# Design review: a minibinder against a DUF2087 protein

This site on a DUF2087 domain-containing protein from Brevibacterium posed a problem of mixed chemistry. A small nonpolar patch lay on a helix among acidic and basic side chains, so a binder covering it also had to meet charges of both signs. All structures and binding effects here were computed, not measured, and may be mistaken.

Target sequence: MTHHAGFKARIRARMRATGENFTQARSALQAERDEQLALGQAFRDKTLRSFAVGDLRLDGTLRSIPARRRQRVVILLELLHRFESDRRYSETEVNALLRSAHGDVAYLRRELIEYGFMRRAESIYWLSAERPRRWGSESQETAALEDEWFAGAEARSARSCALEDGEDSTGGPPQPLAGAQDDDAQSNSARDDHAPGPRTRPSKPVRFPPGPDLVERGHHHA

Starting binder, 63 residues: PSIFDSYFARFYFLYRRILEQDNEYLFNKLADLLRDDDDEDDAFFRALLKRYRKYKAERRRAQ

Here is the predicted structure of the unmutated complex.
């Protein structure tokens, strides 16, 4: 028996409960998902207005670290955007990426691990590939935001694998068109066109000992 | 006014869903989101939710 009920299984369960046809049940579940995401995004916007100055995804600053777990999840998810998929980081590099956010960098770093958003082994850090399992009650607002992050992380990881495999794949995608993906996402994110000053990139290379860890970082099957 | 500001666009979307569906669940979630905030940008939506609640109470009394 699978724990993972597919979206189609949810549709059919709704059909049985309501008498709706497949199209009606699918549309209702999609609308519910859109509503939950909008609630999560509104909660994020309020949290960021209360706690952030500038763009936390890049080099913004926290006025304070939220004491409430739901608000802290929002902050942590924003900070995750500073990291690249399929890349490994030393602790010093993680600290450098987080330093503009708040002086208590060690606390933020520990929270990223504790919430399952990042993984660590032998002082090496990387983004989690899969949404962490939650043992306690979970708000719909933060659940929607986590789903949003991990859906995007899967797409980013697939692009990284294609880029790193490009030398081996004759006739593979001729180019990962970051611009084309930006065009697809641009209609929602380009509404303001307000760009603060130049972005700080967390792309400085990190020297790790050569080994399978770097190769395995480029192959993501999650 | 333009709804290009993502902040107002999200709250407006949720408010429209509340009105269209008479959705008490969404109303309660949005009201809870706005309750503990002295942000003046939220005052417009708090007033809309207060107006909606008053309208519903009056309709229930009339029926």
């Amino acid at each position: 028996m699978t724990h993972h009920a597919g979206f189609k299984a949810r549709i059919r369960a709704r059909m049985r409960a309501t008498g709706e046809n497949f199209t009606q049940a699918r549309s209702a579940l999609q609308a519910e998902r859109d509503e939950q995401l909008a609630l999560g995004q509104a909660f994020r916007d309020k949290t960021l207005r209360s706690f952030a100055v500038g763009d936390l995804r890049l080099d913004g600053t926290l006025r304070s670290i939220p004491a409430r777990r739901r608000q802290r999840v929002v902050i942590l998810l924003e900070l995750l955007h500073r990291f690249e998929s399929d890349r490994r980081y030393s602790e010093t590099e993680v600290n450098a990426l987080l330093r503009s956010a708040h002086g208590d960098v060690a606390y933020l770093r520990r929270e990223l691990i504790e919430y399952g958003f990042m993984r660590r082994a032998e002082s090496i850090y990387w983004l989690s590939a899969e949404r962490p399992r939650r043992w306690g009650s979970e708000s719909q607002e933060t659940a929607a935001l986590e789903d949003e992050w991990f859906a995007g992380a899967e797409a980013r990881s697939a692009r990284s694998c294609a880029l790193e495999d490009g030398e081996d794949s004759t006739g593979g995608p001729p180019q990962p068109l970051a611009g084309a993906q930006d065009d697809d996402a641009q209609s929602n994110s380009a509404r303001d066109d307000h760009a603060p000053g130049p972005r700080t990139r967390p792309s400085k290379p990190v020297r790790f000992p050569p080994g399978p860890d770097l190769v395995e970082r480029g192959h993501h099957h999650a | 006014p333009s709804i290009f500001d993502s902040y107002f666009a999200r709250f407006y979307f949720l408010y429209r869903r509340i009105l269209e569906q008479d959705n008490e669940y969404l109303f309660n979630k949005l009201a809870d989101l706005l309750r503990d905030d002295d942000d003046e940008d939220d005052a417009f939506f708090r007033a809309l939710l207060k107006r909606y609640r008053k309208y519903k109470a009056e309709r229930r009394r009339a029926q």

In the starting model, the binder's first two helices covered target A38, L39, A42 and F43. Acidic residues in the following loop and third helix faced target K46 and R49, while basic residues met target E35, D45 and E141. Each trial mutated the incumbent, meaning the best design up to that point.

## Trial 1: positions 7 and 14

Y to Q at position 7 with L to V at position 14 produced looser predicted binding than the starting design. Both sat in the first helix, where Y7 had rested against target D45 and R49, hydrogen bonding to the latter, and L14 had covered target A38 and L39. The variant could not be placed reliably. Lost packing surface was a plausible cause, though neither mutation was isolated.

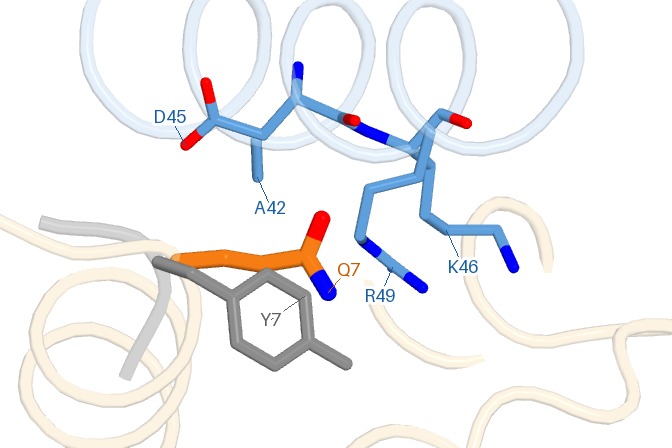
Y to Q at position 7, overlaid on the earlier pose near target A42, D45, K46 and R49, with the old side chain gray, the new one orange and target residues blue. Only one of the repeated predictions is pictured each time, with dashes for its possible hydrogen bonds; the text goes by what most predictions agree on, which may be fewer bonds.

## Trial 2: positions 6 and 14

S to K at position 6 with L to I at position 14 appeared to leave predicted affinity lower. Binder S6, in the first helix, had only grazed target D45, whereas L14 had lain on the nonpolar patch. No dependable pose emerged. Isoleucine branches closer to the backbone than leucine and may have fitted the patch less well, although the lysine could also have contributed.

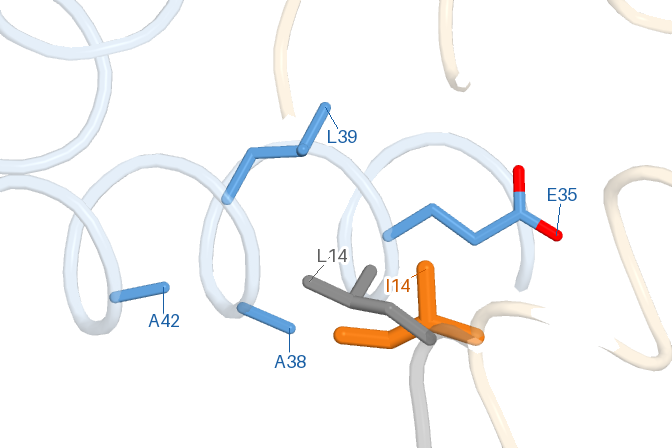
L to I at position 14, overlaid on the earlier pose near target E35, A38, L39 and A42.

## Trial 3: positions 21, 29 and 44

For the binder carrying Q to R at position 21, K to R at position 29 and F to A at position 44, modelled association was favored, and it became the incumbent. In a shifted pose, R29 on the second helix kept the lysine's contact with target L39 and salt bridge to E141, and added packing and a hydrogen bond to target Q140. Binder R21 only brushed target A31 and E35, and position 44 made no lasting contact. Arginine's broad guanidinium group offered a possible explanation, but the gain belonged to the set.

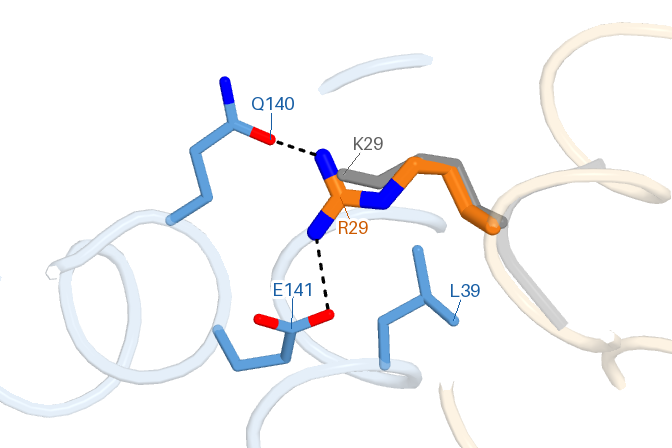
K to R at position 29, shown in the new pose with target L39, Q140 and E141.

## Trial 4: position 10

R to S at position 10 produced tighter predicted binding than the incumbent and was kept. On the first helix, R10 had hydrogen bonded to target Q41 and paired with D45, but also sat near the positive charge of target R44. Serine simply rested on target A42, and as the pose moved, binder Y7 gained a backbone hydrogen bond to target D45. Relief from repulsion or crowding may have outweighed the lost polar contacts.

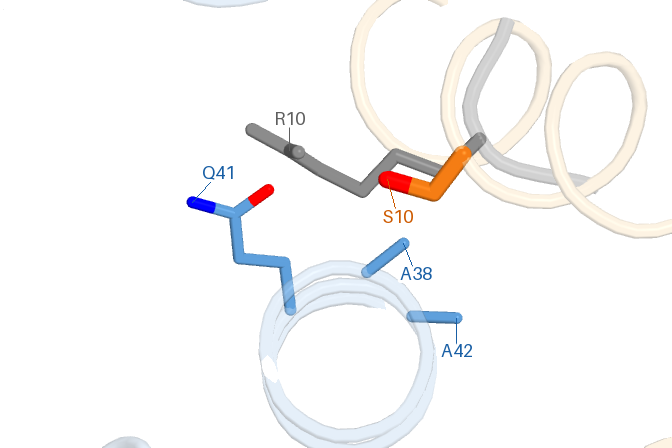
R to S at position 10, shown in the new pose with target A38, Q41 and A42.

## Trial 5: positions 14, 16 and 40

L to I at position 14, R to E at position 16 and E to K at position 40 seemed to leave computed affinity much lower. Binder L14 had contacted target E35, A38 and L39, while R16 and E40 had no stable partners on the target. The variant's placement was uncertain. Another loss with a beta-branched residue at position 14 suggested a preference for leucine, though the charge reversals confounded it.

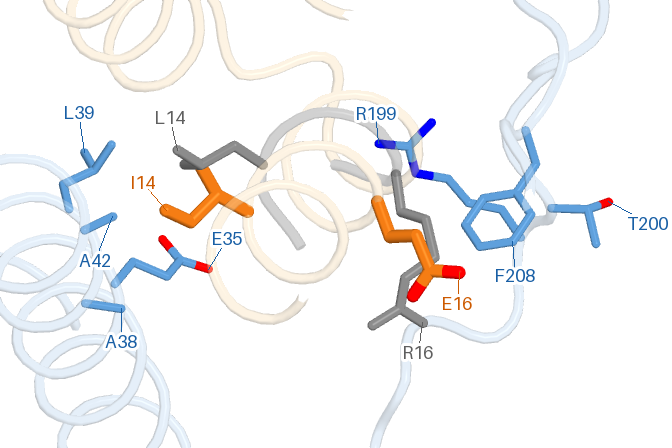
L to I at position 14 and R to E at position 16, with target residues including E35, A38, L39 and A42.

## Trial 6: positions 16 and 29

With R to K at position 16 and R to L at position 29, predicted association was strongly disfavored relative to the incumbent. No trustworthy pose was found. The first mutation conserved charge at a position without steady target contact. The second was the likelier cause, since leucine could supply neither the hydrogen bond to target Q140 nor the salt bridge to E141.

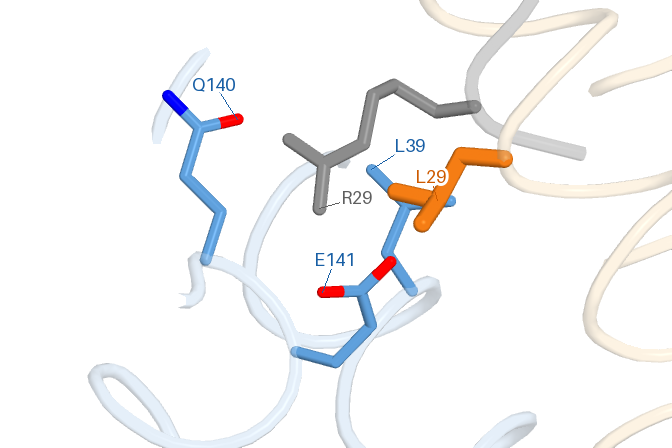
R to L at position 29, overlaid on the earlier pose near target L39, Q140 and E141.

## Trial 7: position 37

D to E at position 37 alone produced far looser predicted binding. Binder D37, in the loop after the second helix, had lain against target K46 and formed a salt bridge with it. Glutamate preserved the charge, yet the complex could no longer be modelled with confidence. Its extra methylene may have misplaced the carboxylate or altered the loop's shape.

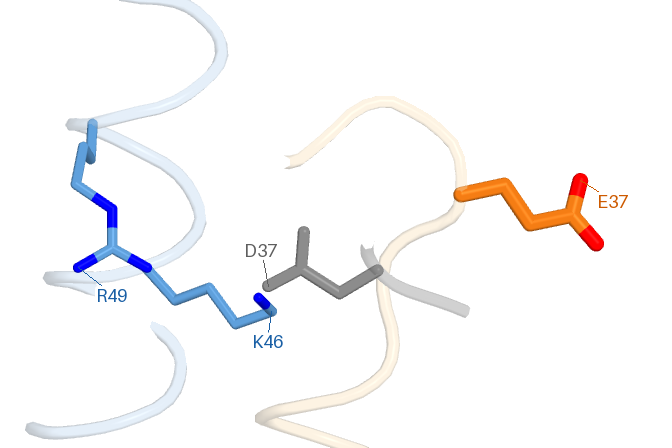
D to E at position 37, overlaid on the earlier pose near target K46 and R49.

## Trial 8: positions 4 and 5

F to N at position 4 with D to E at position 5 appeared to raise predicted affinity, and both were carried forward. Before and after, position 4 only skimmed target R49 and position 5 had no regular contact. The pose shifted, bringing the neighboring binder I3 onto target R49, while binder R29 lost its hydrogen bond to target Q140 and approached the like charge of target R70. These mixed changes did not clearly explain the gain.

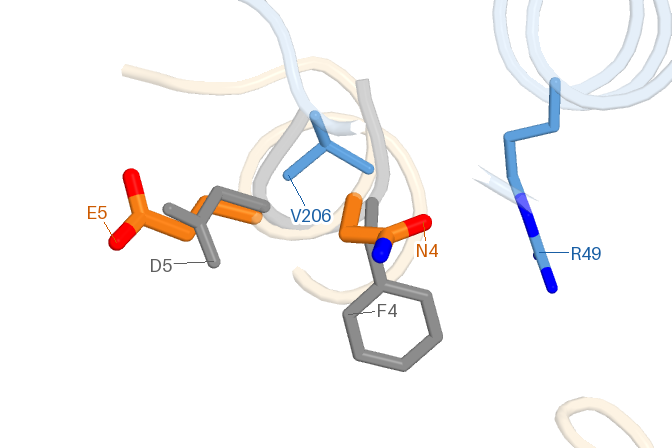
F to N at position 4 and D to E at position 5, shown in the new pose with target R49 and V206.

## Trial 9: position 7

For the binder carrying Y to W at position 7, modelled association was disfavored. Tryptophan retained contact with target A42 and R49 and the backbone hydrogen bond to D45, but no longer packed against D45. Binder D39 and D42 lost their salt bridges to the target's K46 and R49 pair, although binder D41 gained one to K46, and binder D32 neared the like-charged target E141. The larger ring probably displaced the binder enough to disturb distant charge pairing.

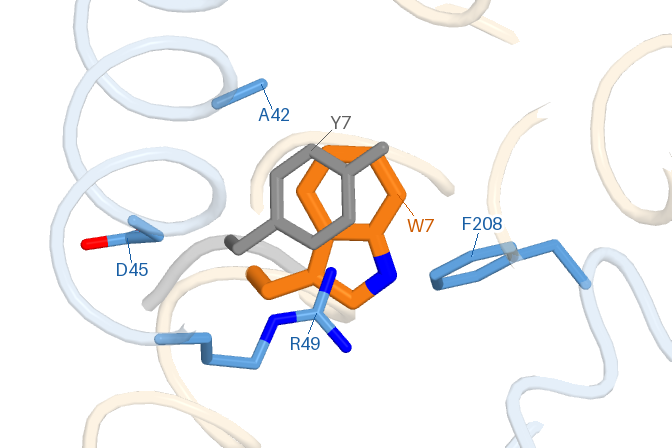
Y to W at position 7, shown in the new pose with target A42, D45, R49 and F208.

## Trial 10: positions 3 and 7

I to L at position 3 with Y to W at position 7 gave looser computed binding than the incumbent. Binder L3 touched target D45, L48 and R49 just as isoleucine had. In the altered pose, however, W7 lacked tyrosine's contact with target R49, and binder L14 came away from target E35. The loss was consistent with that from tryptophan alone.

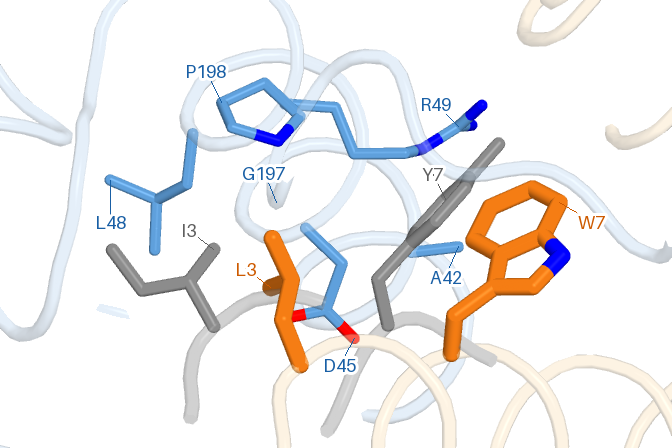
Y to W at position 7 and I to L at position 3, with target residues including A42, D45, L48 and R49.

## Trial 11: positions 8 and 17

F to V at position 8 with R to K at position 17 seemed to leave predicted affinity about where it was, and the incumbent stayed. Position 8 made no persistent target contact. Farther along the first helix, R17 had formed a salt bridge with target E35, which lysine scarcely reached. Binder L33 gained a backbone hydrogen bond to target K46, while binder I3 left target R49. Either the bridge mattered little or other changes offset its loss.

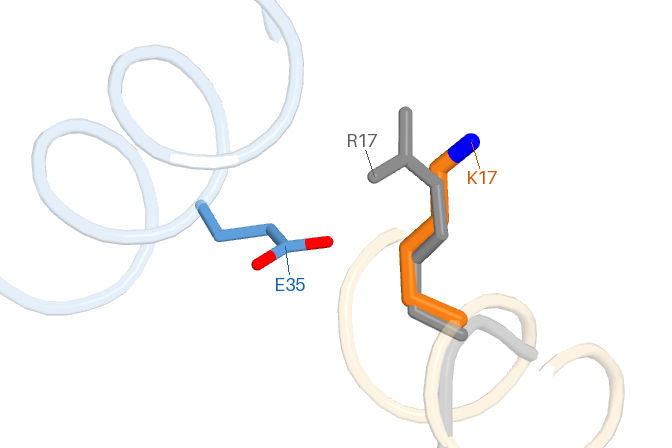
R to K at position 17, shown in the new pose with target E35.

## Trial 12: position 3

With I to L at position 3 alone, predicted association was on par with the incumbent, which was retained. Both isomers lay against target D45, L48 and R49, although a shift took binder Y7 off R49. The start of the first helix apparently accepted either aliphatic shape, further implicating tryptophan in trial 10.

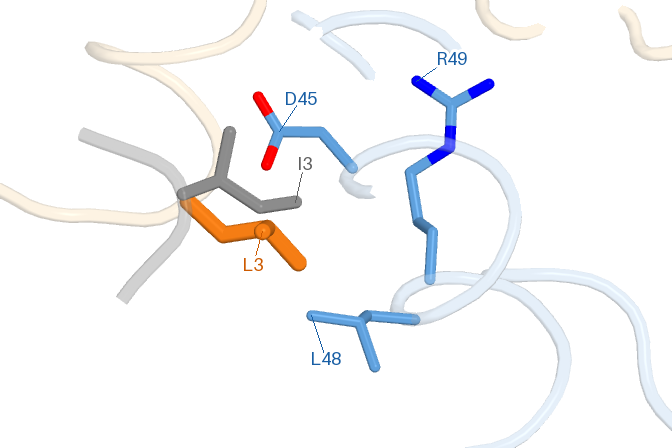
I to L at position 3, with target D45, L48 and R49.

## Trial 13: positions 7, 18 and 22

Y to W at position 7, I to A at position 18 and D to G at position 22 produced much looser modelled binding. The variant had no reliable placement. Unlike Y7, binder I18 and D22 had not consistently touched the target, so contacts did not explain why the loss exceeded that from tryptophan alone. Trimming a helix side chain and putting glycine in the following loop might have destabilized the binder itself.

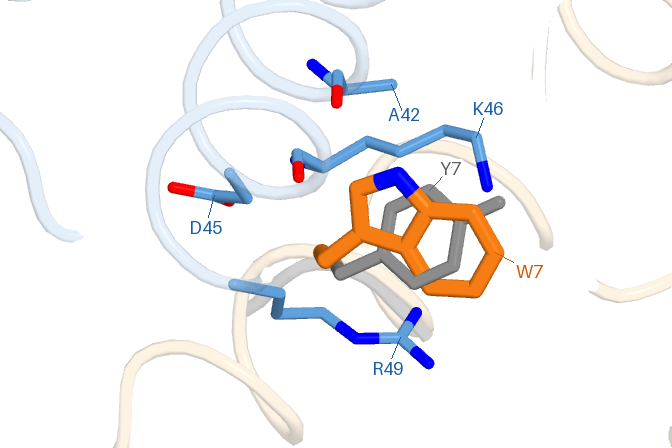
Y to W at position 7, overlaid on the earlier pose near target A42, D45, K46 and R49.

## Trial 14: positions 26 and 39

L to K at position 26 with D to Y at position 39 appeared to lower predicted affinity sharply. Binder L26, on the second helix, had covered target E35 and L39, and loop residue D39 had paired with target R49. No convincing pose remained. Placing a charge against the nonpolar patch and removing a salt bridge could each have been costly.

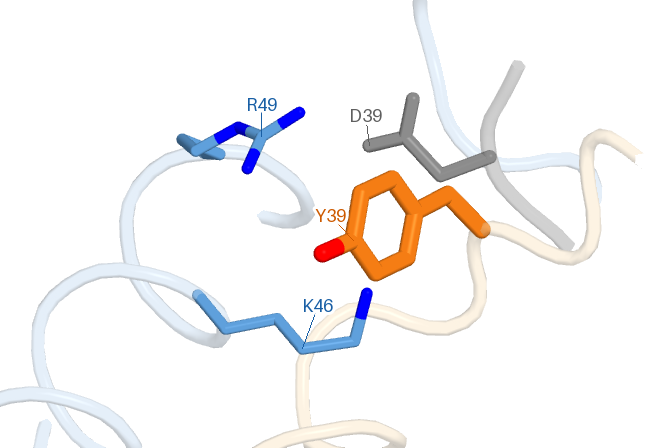
D to Y at position 39, overlaid on the earlier pose near target K46 and R49.

## Trial 15: positions 10 and 26

For the binder carrying S to N at position 10 and L to S at position 26, computed association was heavily disfavored. Its pose was unresolved. Asparagine may have crowded target A42, where S10 had rested, and serine offered little to replace leucine's cover of target L39. Together with trial 14, this suggested a need for nonpolar bulk at position 26 without isolating it.

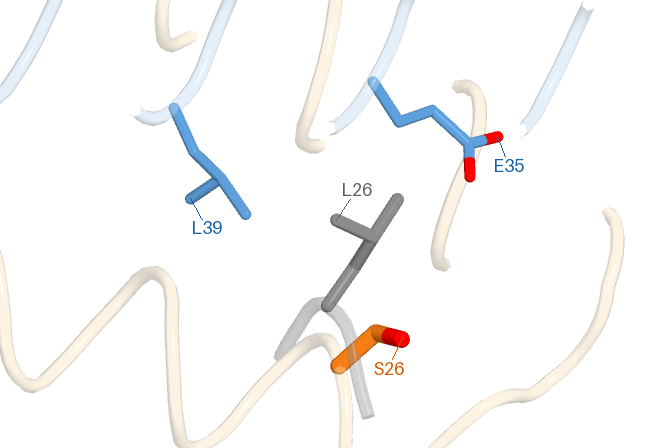
L to S at position 26, overlaid on the earlier pose near target E35 and L39.

## Trial 16: positions 1 and 7

P to T at position 1 with Y to Q at position 7 produced far looser predicted binding than the incumbent. Position 1 had no settled contact in either form. Where tyrosine had spanned target A42, D45 and R49, glutamine only grazed D45. Binder I3 lost its packing on target D45, L48 and R49, while binder S10 picked up target A38 and Q41. The ring appeared to help seat the beginning of the first helix.

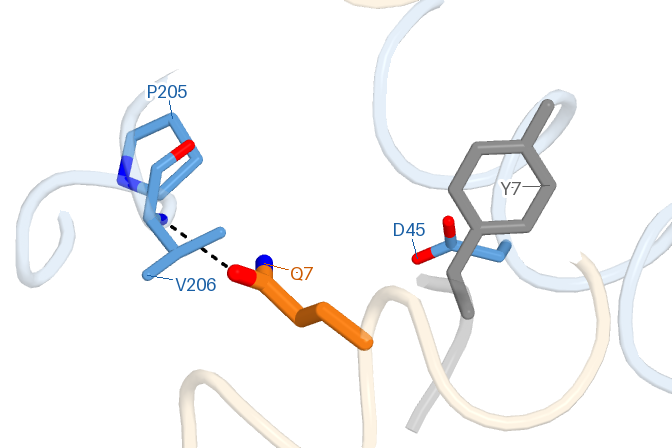
Y to Q at position 7, shown in the new pose with target D45, P205 and V206.

## Trial 17: positions 11 and 12

F to L at position 11 with Y to N at position 12 seemed to leave predicted affinity higher, and the variant became the incumbent. Neither first-helix aromatic had steadily engaged the target. Now L11 lightly touched target A42, and N12 lay against F208 in a target loop. Binder R29 regained target Q140 and moved clear of R70, although binder L14 left target E35 and binder D42 lost its bridge to target R49. The loop contact or the shifted pose may have helped, but neither mutation could be credited alone.

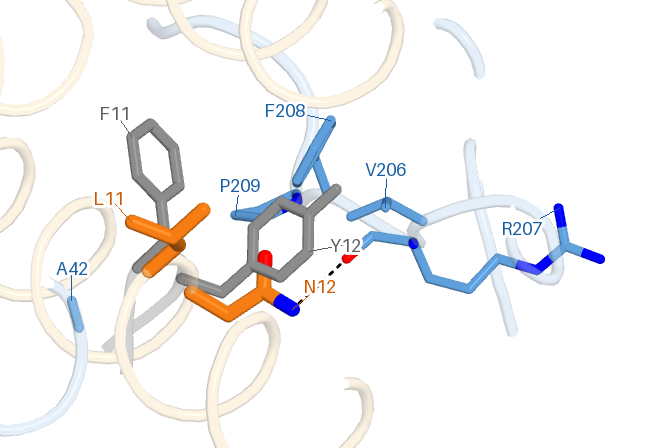
Y to N at position 12 and F to L at position 11, with target A42, V206, R207, F208 and P209.

## Trial 18: positions 3, 7 and 25

With I to L at position 3, Y to W at position 7 and Y to A at position 25, modelled association was disfavored relative to the incumbent. Binder L3 preserved its contacts, W7 lost target R49, and alanine removed the second-helix hydrogen bond from Y25 to target Q140. Binder N4 also lost a hydrogen bond to target R49, and binder L33 came off target K46. Since tryptophan had been unfavorable alone, the value of Y25 remained uncertain.

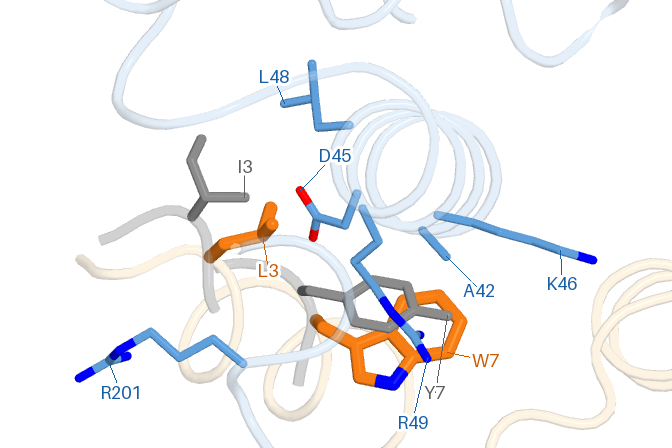
Y to W at position 7 and I to L at position 3, with target residues including A42, D45, K46, L48 and R49.

## The resulting design and the target's preferences

The best design came from trial 17: PSINESYFASLNFLYRRILERDNEYLFNRLADLLRDDDDEDDAAFRALLKRYRKYKAERRRAQ

It combined the mutations of trials 3, 4, 8 and 17, had a confidently modelled interface, and was predicted to bind far better than the start.

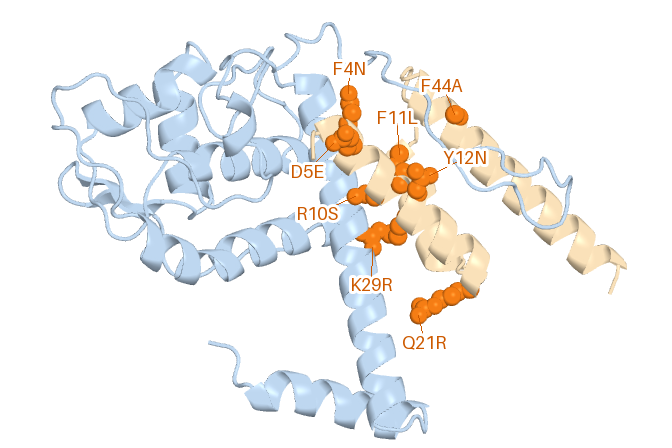
The whole final complex, with the target pale blue, the binder pale orange and side chains differing from the start as orange spheres.

The predictions favored a nonpolar center, with binder F13, L14, L26 and L33 covering target A38, L39, A42 and F43. Every variant with a beta-branched residue at position 14 or a polar one at 26 fared worse, though always alongside other mutations, and positions 13 and 33 went untested. Single mutations gave firmer evidence: tyrosine was preferred over tryptophan at 7, small serine over arginine at 10, and isoleucine and leucine served about equally at 3.

Around that center, the predictions favored complementary charges of suitable reach. Binder R29 met target Q140 and E141, binder R17 and R21 met target E35, and binder D37, D39, D41 and D42 faced target K46 and R49. Smaller replacements for the aromatics at binder positions 4, 11, 12 and 44 accompanied gains, with N12 reaching target F208. The computed results argued against lengthening D37 to glutamate or enlarging Y7 to tryptophan and, less directly, against glutamine at position 7 or removing the charge at 29 or 39.